User: What chemical problem does this site on apolipoprotein M, from Sauria, pose for a minibinder?

Target: MSGPWYYILYLYGVFVDAFSLCEDPVKLQASELNRDQETQGGSQYTYMTNIQCQNRTDRKEYLGRWLFVAAASASPSSLRTFTSLDSTLFNMTQSNNAEQLQLRAAIRLKTGQCVPKSWVYLLKEGSADLATEGRPHMKTELFSAKCQDSIIVQETDQDYHRILLYSRVLHPAEECIEDFKDKASCLGMEEFLLIPRTQDSCEFQDV

Starting binder: DALREYAKSLTPKQGQKVMAPLFGLILREEAEEAAEAGDPDAETEEEIEALVKEFKSMTPYQQNKKMKALMAQ

Structure prediction before any mutation:
């Protein structure tokens, strides 16, 4: 092995751990494509071969209530609308139409005002991506986070590109937030915003 | 081993600044070896500079994937 290659391998070996921080994230299936868990023998092998990535893609993994914890982007302008937020709660539900998800937000502003909003996500068969009704250029992707109580959402539109951290719990462990920041940095997203959760969450209107 | 401690402290973005020179070094050594073996397809310096420029425009995630693929050959 020649002298130049000794130096190259040495440098690579020294920095390999720093380079490994940016591994492929596990993408969640937005549609209901996971297999049911059957106790019959044949189902176990099908379960094992298909469920390794999809056991976490059932409706419970991404449906239900989520607290807005953090956001990141390459540009401050992609985060500007979040700077006035406090305790913001989302509820993701699936309609009777299996091709649609509804995301409702109960937004608490820092001023104390409550602002309701809602979106409809469109599910495409064979795609893990969510389209947004009325916003044809918007794409939403769901990813697993380090912590099981959290999920990462990537939003891409003509005007912004950002990732968001949602959590089932009010105060996620510090390591969960640090992992989110590292994943954001791997995507070139150095702008980071921690969303306050200092006030009571607003209530959803239809209950 | 001060260099290893420095390397462990880097963020993914800081790692980009180290990874690009290393990528260029690998390409140049491969091109030199190919030229010495008489390979007519050995990459020129101009081609290597274009590849390094492209590499520098990648995110740390993309750079990591590219480097792993290069080191696996």
């Amino acid at each position: 092995m020649s002298g130049p290659w000794y130096y190259i391998l040495y440098l690579y070996g020294v920095f390999v751990d720093a380079f490994s921080l940016c591994e492929d994230p596990v993408k969640l299936q937005a549609s209901e494509l996971n297999r049911d868990q059957e106790t019959q023998g044949g189902s176990q092998y099908t379960y094992m071969t298909n469920i390794q990535c999809q056991n976490r893609t059932d409706r419970k993994e991404y449906l239900g209530r989520w607290l807005f914890v953090a956001a990141a982007s390459a540009s401050p302008s992609s985060l500007r609308t979040f700077t006035s937020l406090d305790s913001t709660l989302f509820n993701m539900t699936q309609s009777n139409n299996a091709e649609q998800l509804q995301l409702r937000a109960a937004i608490r502003l820092k001023t104390g005002q409550c602002v309701p909003k809602s979106w409809v996500y469109l599910l495409k068969e064979g795609s893990a991506d969510l389209a947004t009704e009325g916003r044809p250029h918007m794409k939403t992707e769901l990813f697993s986070a380090k912590c099981q109580d959290s999920i990462i959402v990537q939003e891409t539109d003509q005007d912004y590109h950002r990732i968001l951290l949602y959590s089932r719990v009010l105060h996620p462990a510090e390591e969960c937030i640090e992992d989110f920041k590292d994943k954001a940095s791997c995507l070139g997203m150095e702008e980071f915003l921690l969303i306050p959760r200092t006030q009571d969450s607003c209530e959803f209107q239809d209950v | 081993d001060a260099l290893r401690e420095y390397a462990k402290s880097l963020t993914p973005k800081q790692g980009q600044k180290v990874m690009a020179p290393l990528f260029g070094l690998i390409l140049r050594e491969e091109a030199e070896e190919a030229a010495e073996a008489g390979d007519p397809d050995a990459e020129t310096e101009e081609e290597i500079e274009a590849l390094v420029k492209e590499f520098k425009s990648m995110t740390p995630y993309q750079q990591n994937k590219k480097m792993k693929a290069l080191m696996a050959q």

Reply: The binder has to cover a largely hydrophobic helical surface while accommodating the charges at its edge. The target presents W5, I8, L11, Y12, V14, F15 and F19, followed by acidic E23 and D24, with a separate patch around S185 and C186. The binder meets these mainly through helices 1, 2 and 4. All structures and binding effects discussed here are inferred by computation, not observed in experiments.

User: What does the replacement A2P do in the binder's helix 1?

Reply: A2P comes out ahead in the prediction. Neither alanine nor proline keeps a steady contact with the target, so the interface offers no direct explanation. Proline often suits the start of a helix and may help fix the backbone there. This design becomes the parent, the one on which the next replacement is made.

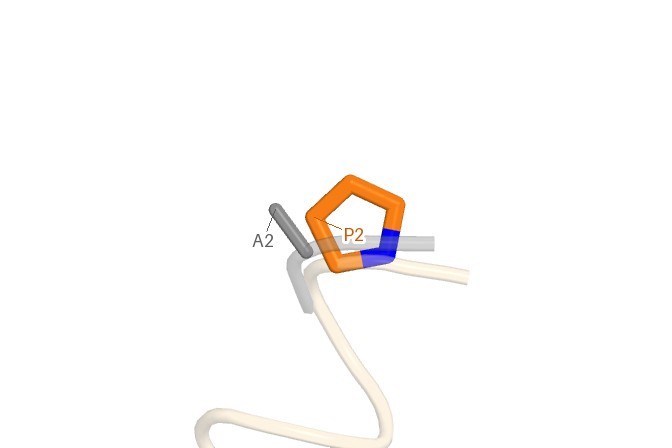
A2P, with the old binder laid onto the new pose, the old side chain gray and the new one orange; target residues, blue in the close-ups, are too distant to be drawn here. These views use one predicted model apiece and draw its polar contacts as dashes; some don't hold up in repeat predictions, and the text doesn't count them.

User: And P60I, in helix 4?

Reply: P60I is expected to reduce affinity. Proline rests against the target's C186, while isoleucine reaches C22 as well, and the binder's Y61 picks up target L187. The added contacts don't account for the loss, though proline may be better at starting this helix. The parent keeps P60.

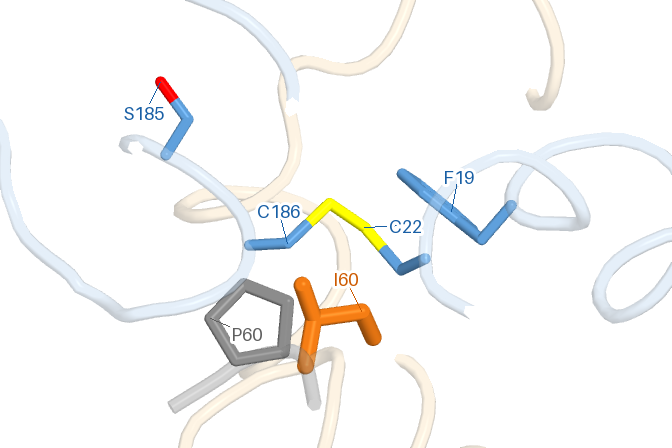
P60I beside target residues F19, C22, S185 and C186.

User: How does N64L fare, in the same helix?

Reply: With N64L, the modelled interaction gets stronger. In the parent, asparagine only grazes the target's F19, C22 and E23, whereas leucine settles against V16, F19 and C22. A nonpolar side chain plausibly suits this mostly greasy patch better than an amide, which is costly to strip of water. The gain comes even though binder A7 loses target V14 and binder L22 loses target Y12. The parent now carries A2P and N64L.

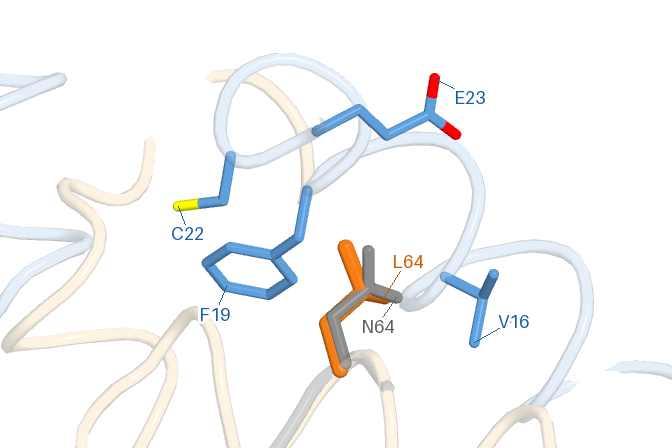
N64L among target residues V16, F19, C22 and E23.

User: What about K13M, in helix 2?

Reply: K13M is predicted to be highly damaging. Lysine brushes the target's S185 and E190; methionine lies against both, adds G188 and makes a backbone hydrogen bond to S185. Farther along, however, binder E29 loses target P4 and I8, and binder E33 loses its hydrogen bond to target W5. Those losses, and perhaps the removal of a positive charge near E190, may outweigh the gains. K13 stays.

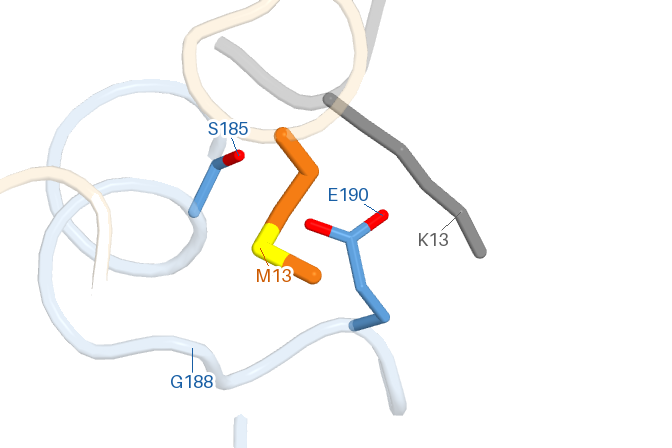
K13M with target residues S185, G188 and E190.

User: What happens with L25E, further along helix 2?

Reply: This design is expected to be a much weaker binder than the parent. Both side chains touch the target's I8, but glutamate brings a charge to a hydrocarbon surface that cannot compensate for lost water, a likely source of the penalty. Binder E29 also loses target P4, although some hydrophobic contacts appear elsewhere. The parent retains leucine.

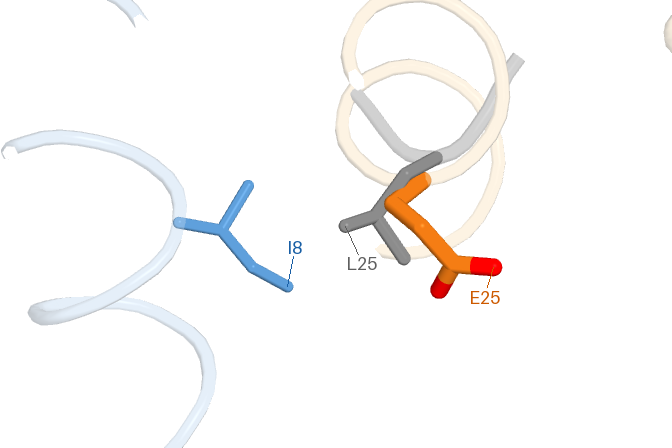
L25E next to target residue I8.

User: How does P12F compare with the parent?

Reply: It falls far behind in the prediction. Proline, at the start of helix 2, nestles against the target's C22, D182, S185 and C186. With phenylalanine the binder cannot be placed reliably, so there are no new contacts to interpret. The large ring may fit this spot poorly, or the backbone may need proline's constraint. P12 remains.

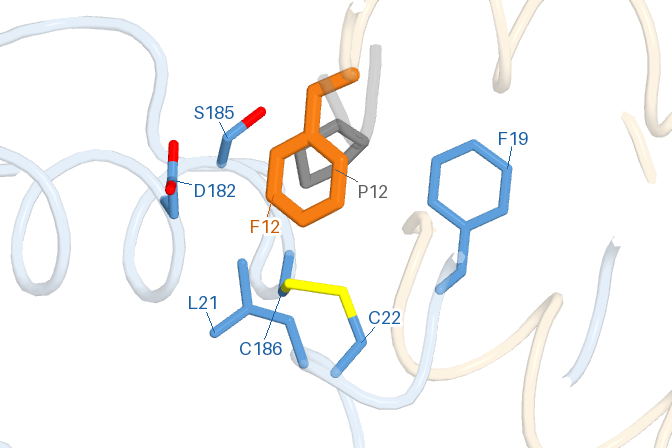
P12F with target residues F19, L21, C22, D182, S185 and C186.

User: What is the effect of L22M, in helix 2?

Reply: The modelled interaction gets much weaker with L22M. The parent's leucine contacts the target's L11, while methionine extends to Y12 and F15 too. The contacts alone don't explain this, but a flexible chain may pay more to be held in place than branched leucine does. The replacement is dropped.

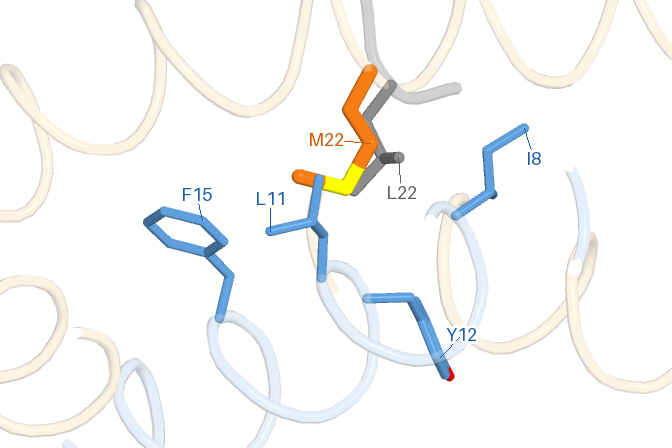
L22M among target residues I8, L11, Y12 and F15.

User: And M67E, in helix 4?

Reply: M67E is expected to reduce affinity sharply. Methionine lies against the target's Y12, and the glutamate design yields no trustworthy arrangement of the complex. Sulfur and hydrocarbon pair well with an aromatic ring, whereas a carboxylate is probably unwelcome against its face. The parent keeps M67.

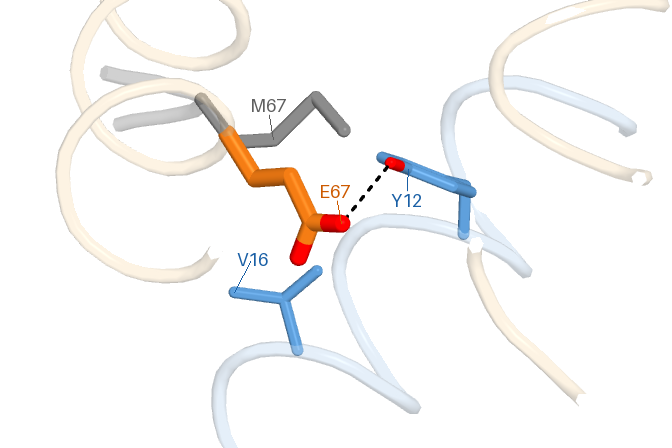
M67E near target residues Y12 and V16.

User: What does M71L do, one helical turn away?

Reply: M71L, too, is predicted to be severely damaging. M71 also leans on the target's Y12, and with leucine the binding mode becomes uncertain. Both side chains are hydrophobic, so methionine's reach, flexibility or sulfur may be what matters beside this ring. Methionine is retained.

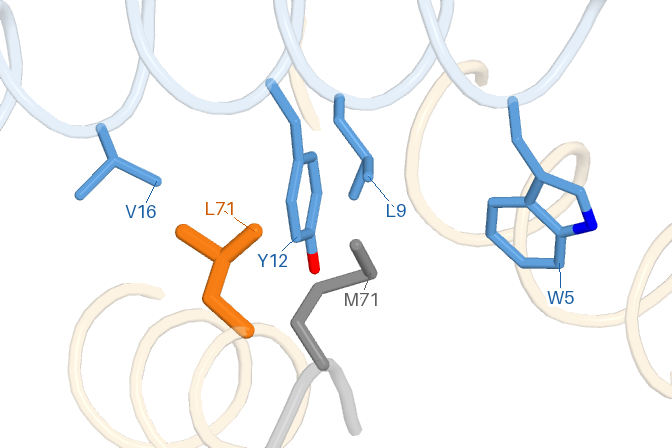
M71L with target residues W5, L9, Y12 and V16.

User: How about D1E, at the binder's N-terminus?

Reply: D1E comes out far behind in the prediction. Aspartate and glutamate both hydrogen-bond to the target's Y10, so the local contact doesn't explain it. Elsewhere the binder gains contacts with target L11, F15 and A18, but its E33 lets go of target W5 and its E29 of target P4. A shift away from that end of the site may be responsible. D1 stays.

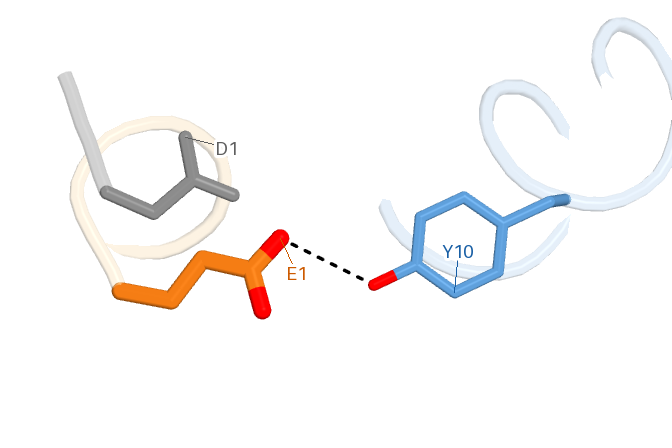
D1E beside target residue Y10.

User: What comes of G15K, in helix 2?

Reply: The G15K design is expected to be a weaker binder. Glycine only skims the target's F19, while lysine lies along A18 and F19 and hydrogen-bonds to the backbone of A18. That bond may not repay the cost of confining a long, charged side chain beside nonpolar residues. The parent keeps glycine.

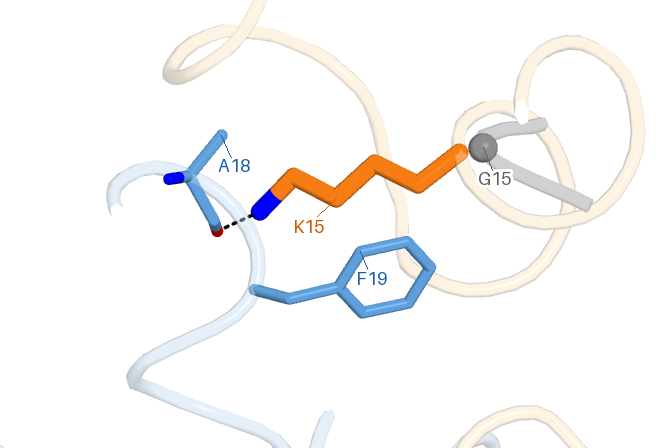
G15K against target residues A18 and F19.

User: And P12I, back at the start of helix 2?

Reply: P12I is expected to reduce affinity greatly. Proline's close fit with the target's C22, D182, S185 and C186 gives way to glancing contacts with those residues, F19 and L21. Together with P12F, this suggests that the position depends on proline's compact shape or backbone constraint, which hydrophobic bulk does not supply. The parent is unchanged.

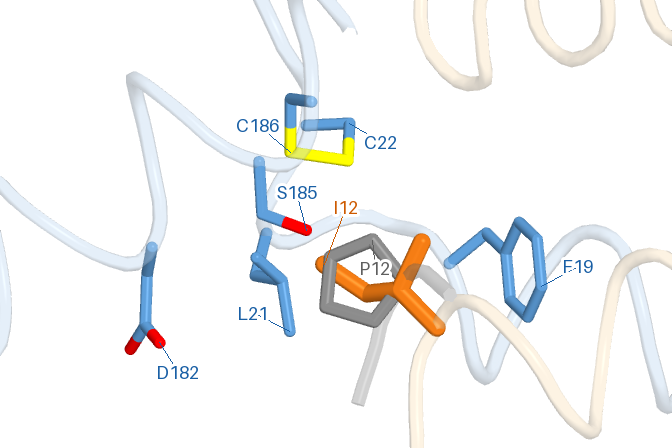
P12I with target residues F19, L21, C22, D182, S185 and C186.

User: How does E29V do, later in that helix?

Reply: With E29V, the modelled interaction becomes far weaker. Glutamate stretches across the target's P4, W5 and I8, but valine reaches only W5. Binder E33 also loses its hydrogen bond and packing with that tryptophan, despite gains at target Y12 and F15. Glutamate's length probably lets it cover this edge while leaving its charge in water, and valine also favors helices less. E29 is kept.

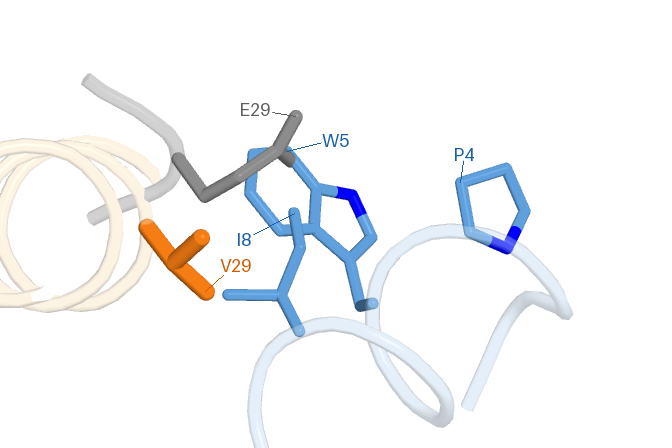
E29V near target residues P4, W5 and I8.

User: What about L25Q?

Reply: L25Q is predicted to be very damaging. Leucine's contact with the target's I8 has no dependable counterpart, because the complex is no longer modelled with confidence. Glutamine is neutral, so charge alone seems unlikely to explain the earlier L25E result. Both replacements point to a need for a nonpolar partner for I8, and leucine stays.

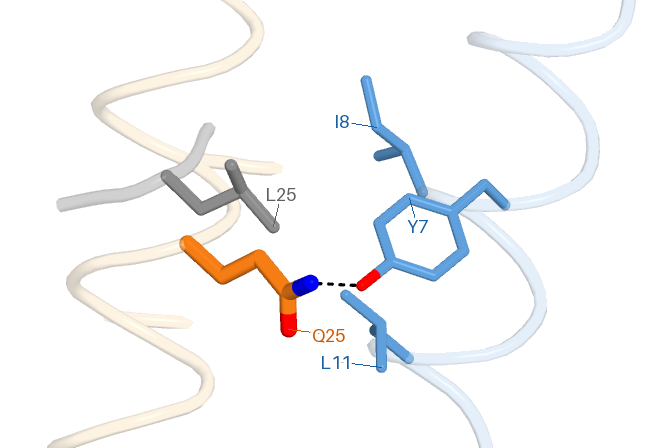
L25Q with target residues Y7, I8 and L11.

User: And L3Q, in helix 1?

Reply: L3Q comes out behind the parent in the prediction. Leucine and glutamine both rest on the target's Y10, so the difference may lie in the quality of that contact, with an amide covering an aromatic ring less favorably than hydrocarbon does. L3 is retained.

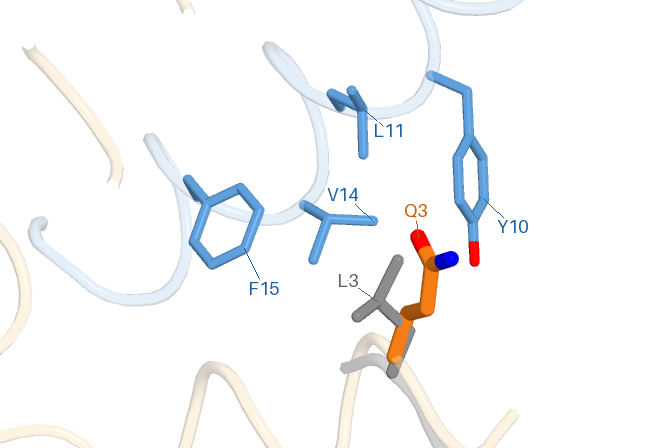
L3Q among target residues Y10, L11, V14 and F15.

User: What does V18P do in helix 2?

Reply: V18P is expected to enhance affinity. Proline keeps valine's contact with the target's F15, and the neighboring binder residue M19 now meets F15 as well. Proline usually disturbs a helix, but here it may encourage a bend that presents both residues to the ring. The replacement is carried forward.

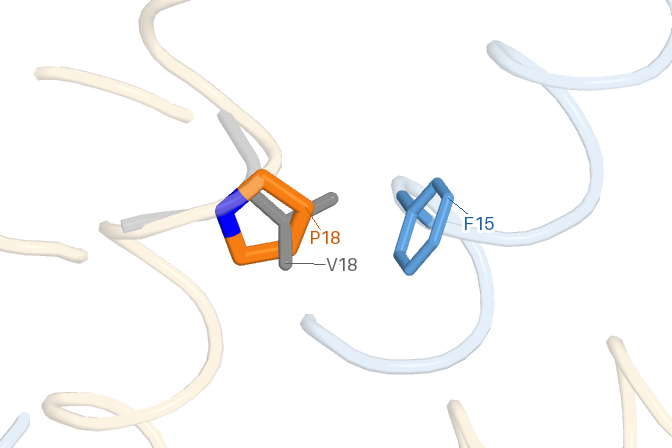
V18P beside target residue F15.

User: Which design is best overall?

Reply: The one combining A2P, N64L and V18P. It comes out far ahead of the starting binder in the prediction, and its interface is modelled with confidence.

Final binder: DPLREYAKSLTPKQGQKPMAPLFGLILREEAEEAAEAGDPDAETEEEIEALVKEFKSMTPYQQLKKMKALMAQ

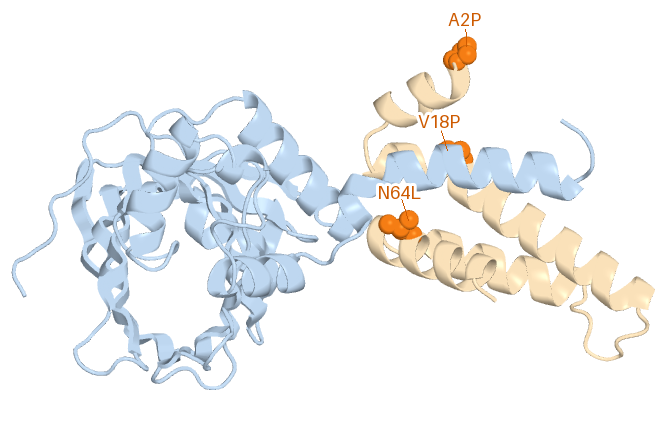
The whole final complex, with the target pale blue, the binder pale orange and the side chains that differ from the start as orange spheres.

User: So what does this target want from a binder?

Reply: The predictions favor closely fitted nonpolar side chains along the target's hydrophobic helical surface. On the binder, that means L25 against target I8, L22 against L11, M67 and M71 against Y12, P18 and M19 against F15, L3 against Y10, and L64 in the patch formed by V16, F19 and C22. They also favor prolines at binder positions 12 and 60, both beside target C186, and at position 2, away from the interface.

At the margins, the models prefer the existing polar residues: binder D1 bonding to target Y10, K13 near E190, and E29 spanning P4, W5 and I8. Binder E33 hydrogen-bonds to target W5, Y61 makes a backbone hydrogen bond with C186, and K68 forms a salt bridge with E23, although no replacement tests these directly.

The predictions argue against polar side chains at binder positions 3, 25 and 67, bulky substitutes for P12, lysine at 15 and valine at 29. Even conservative exchanges such as L22M, M71L and D1E are predicted to be costly, and touching more target residues does not by itself improve modelled binding.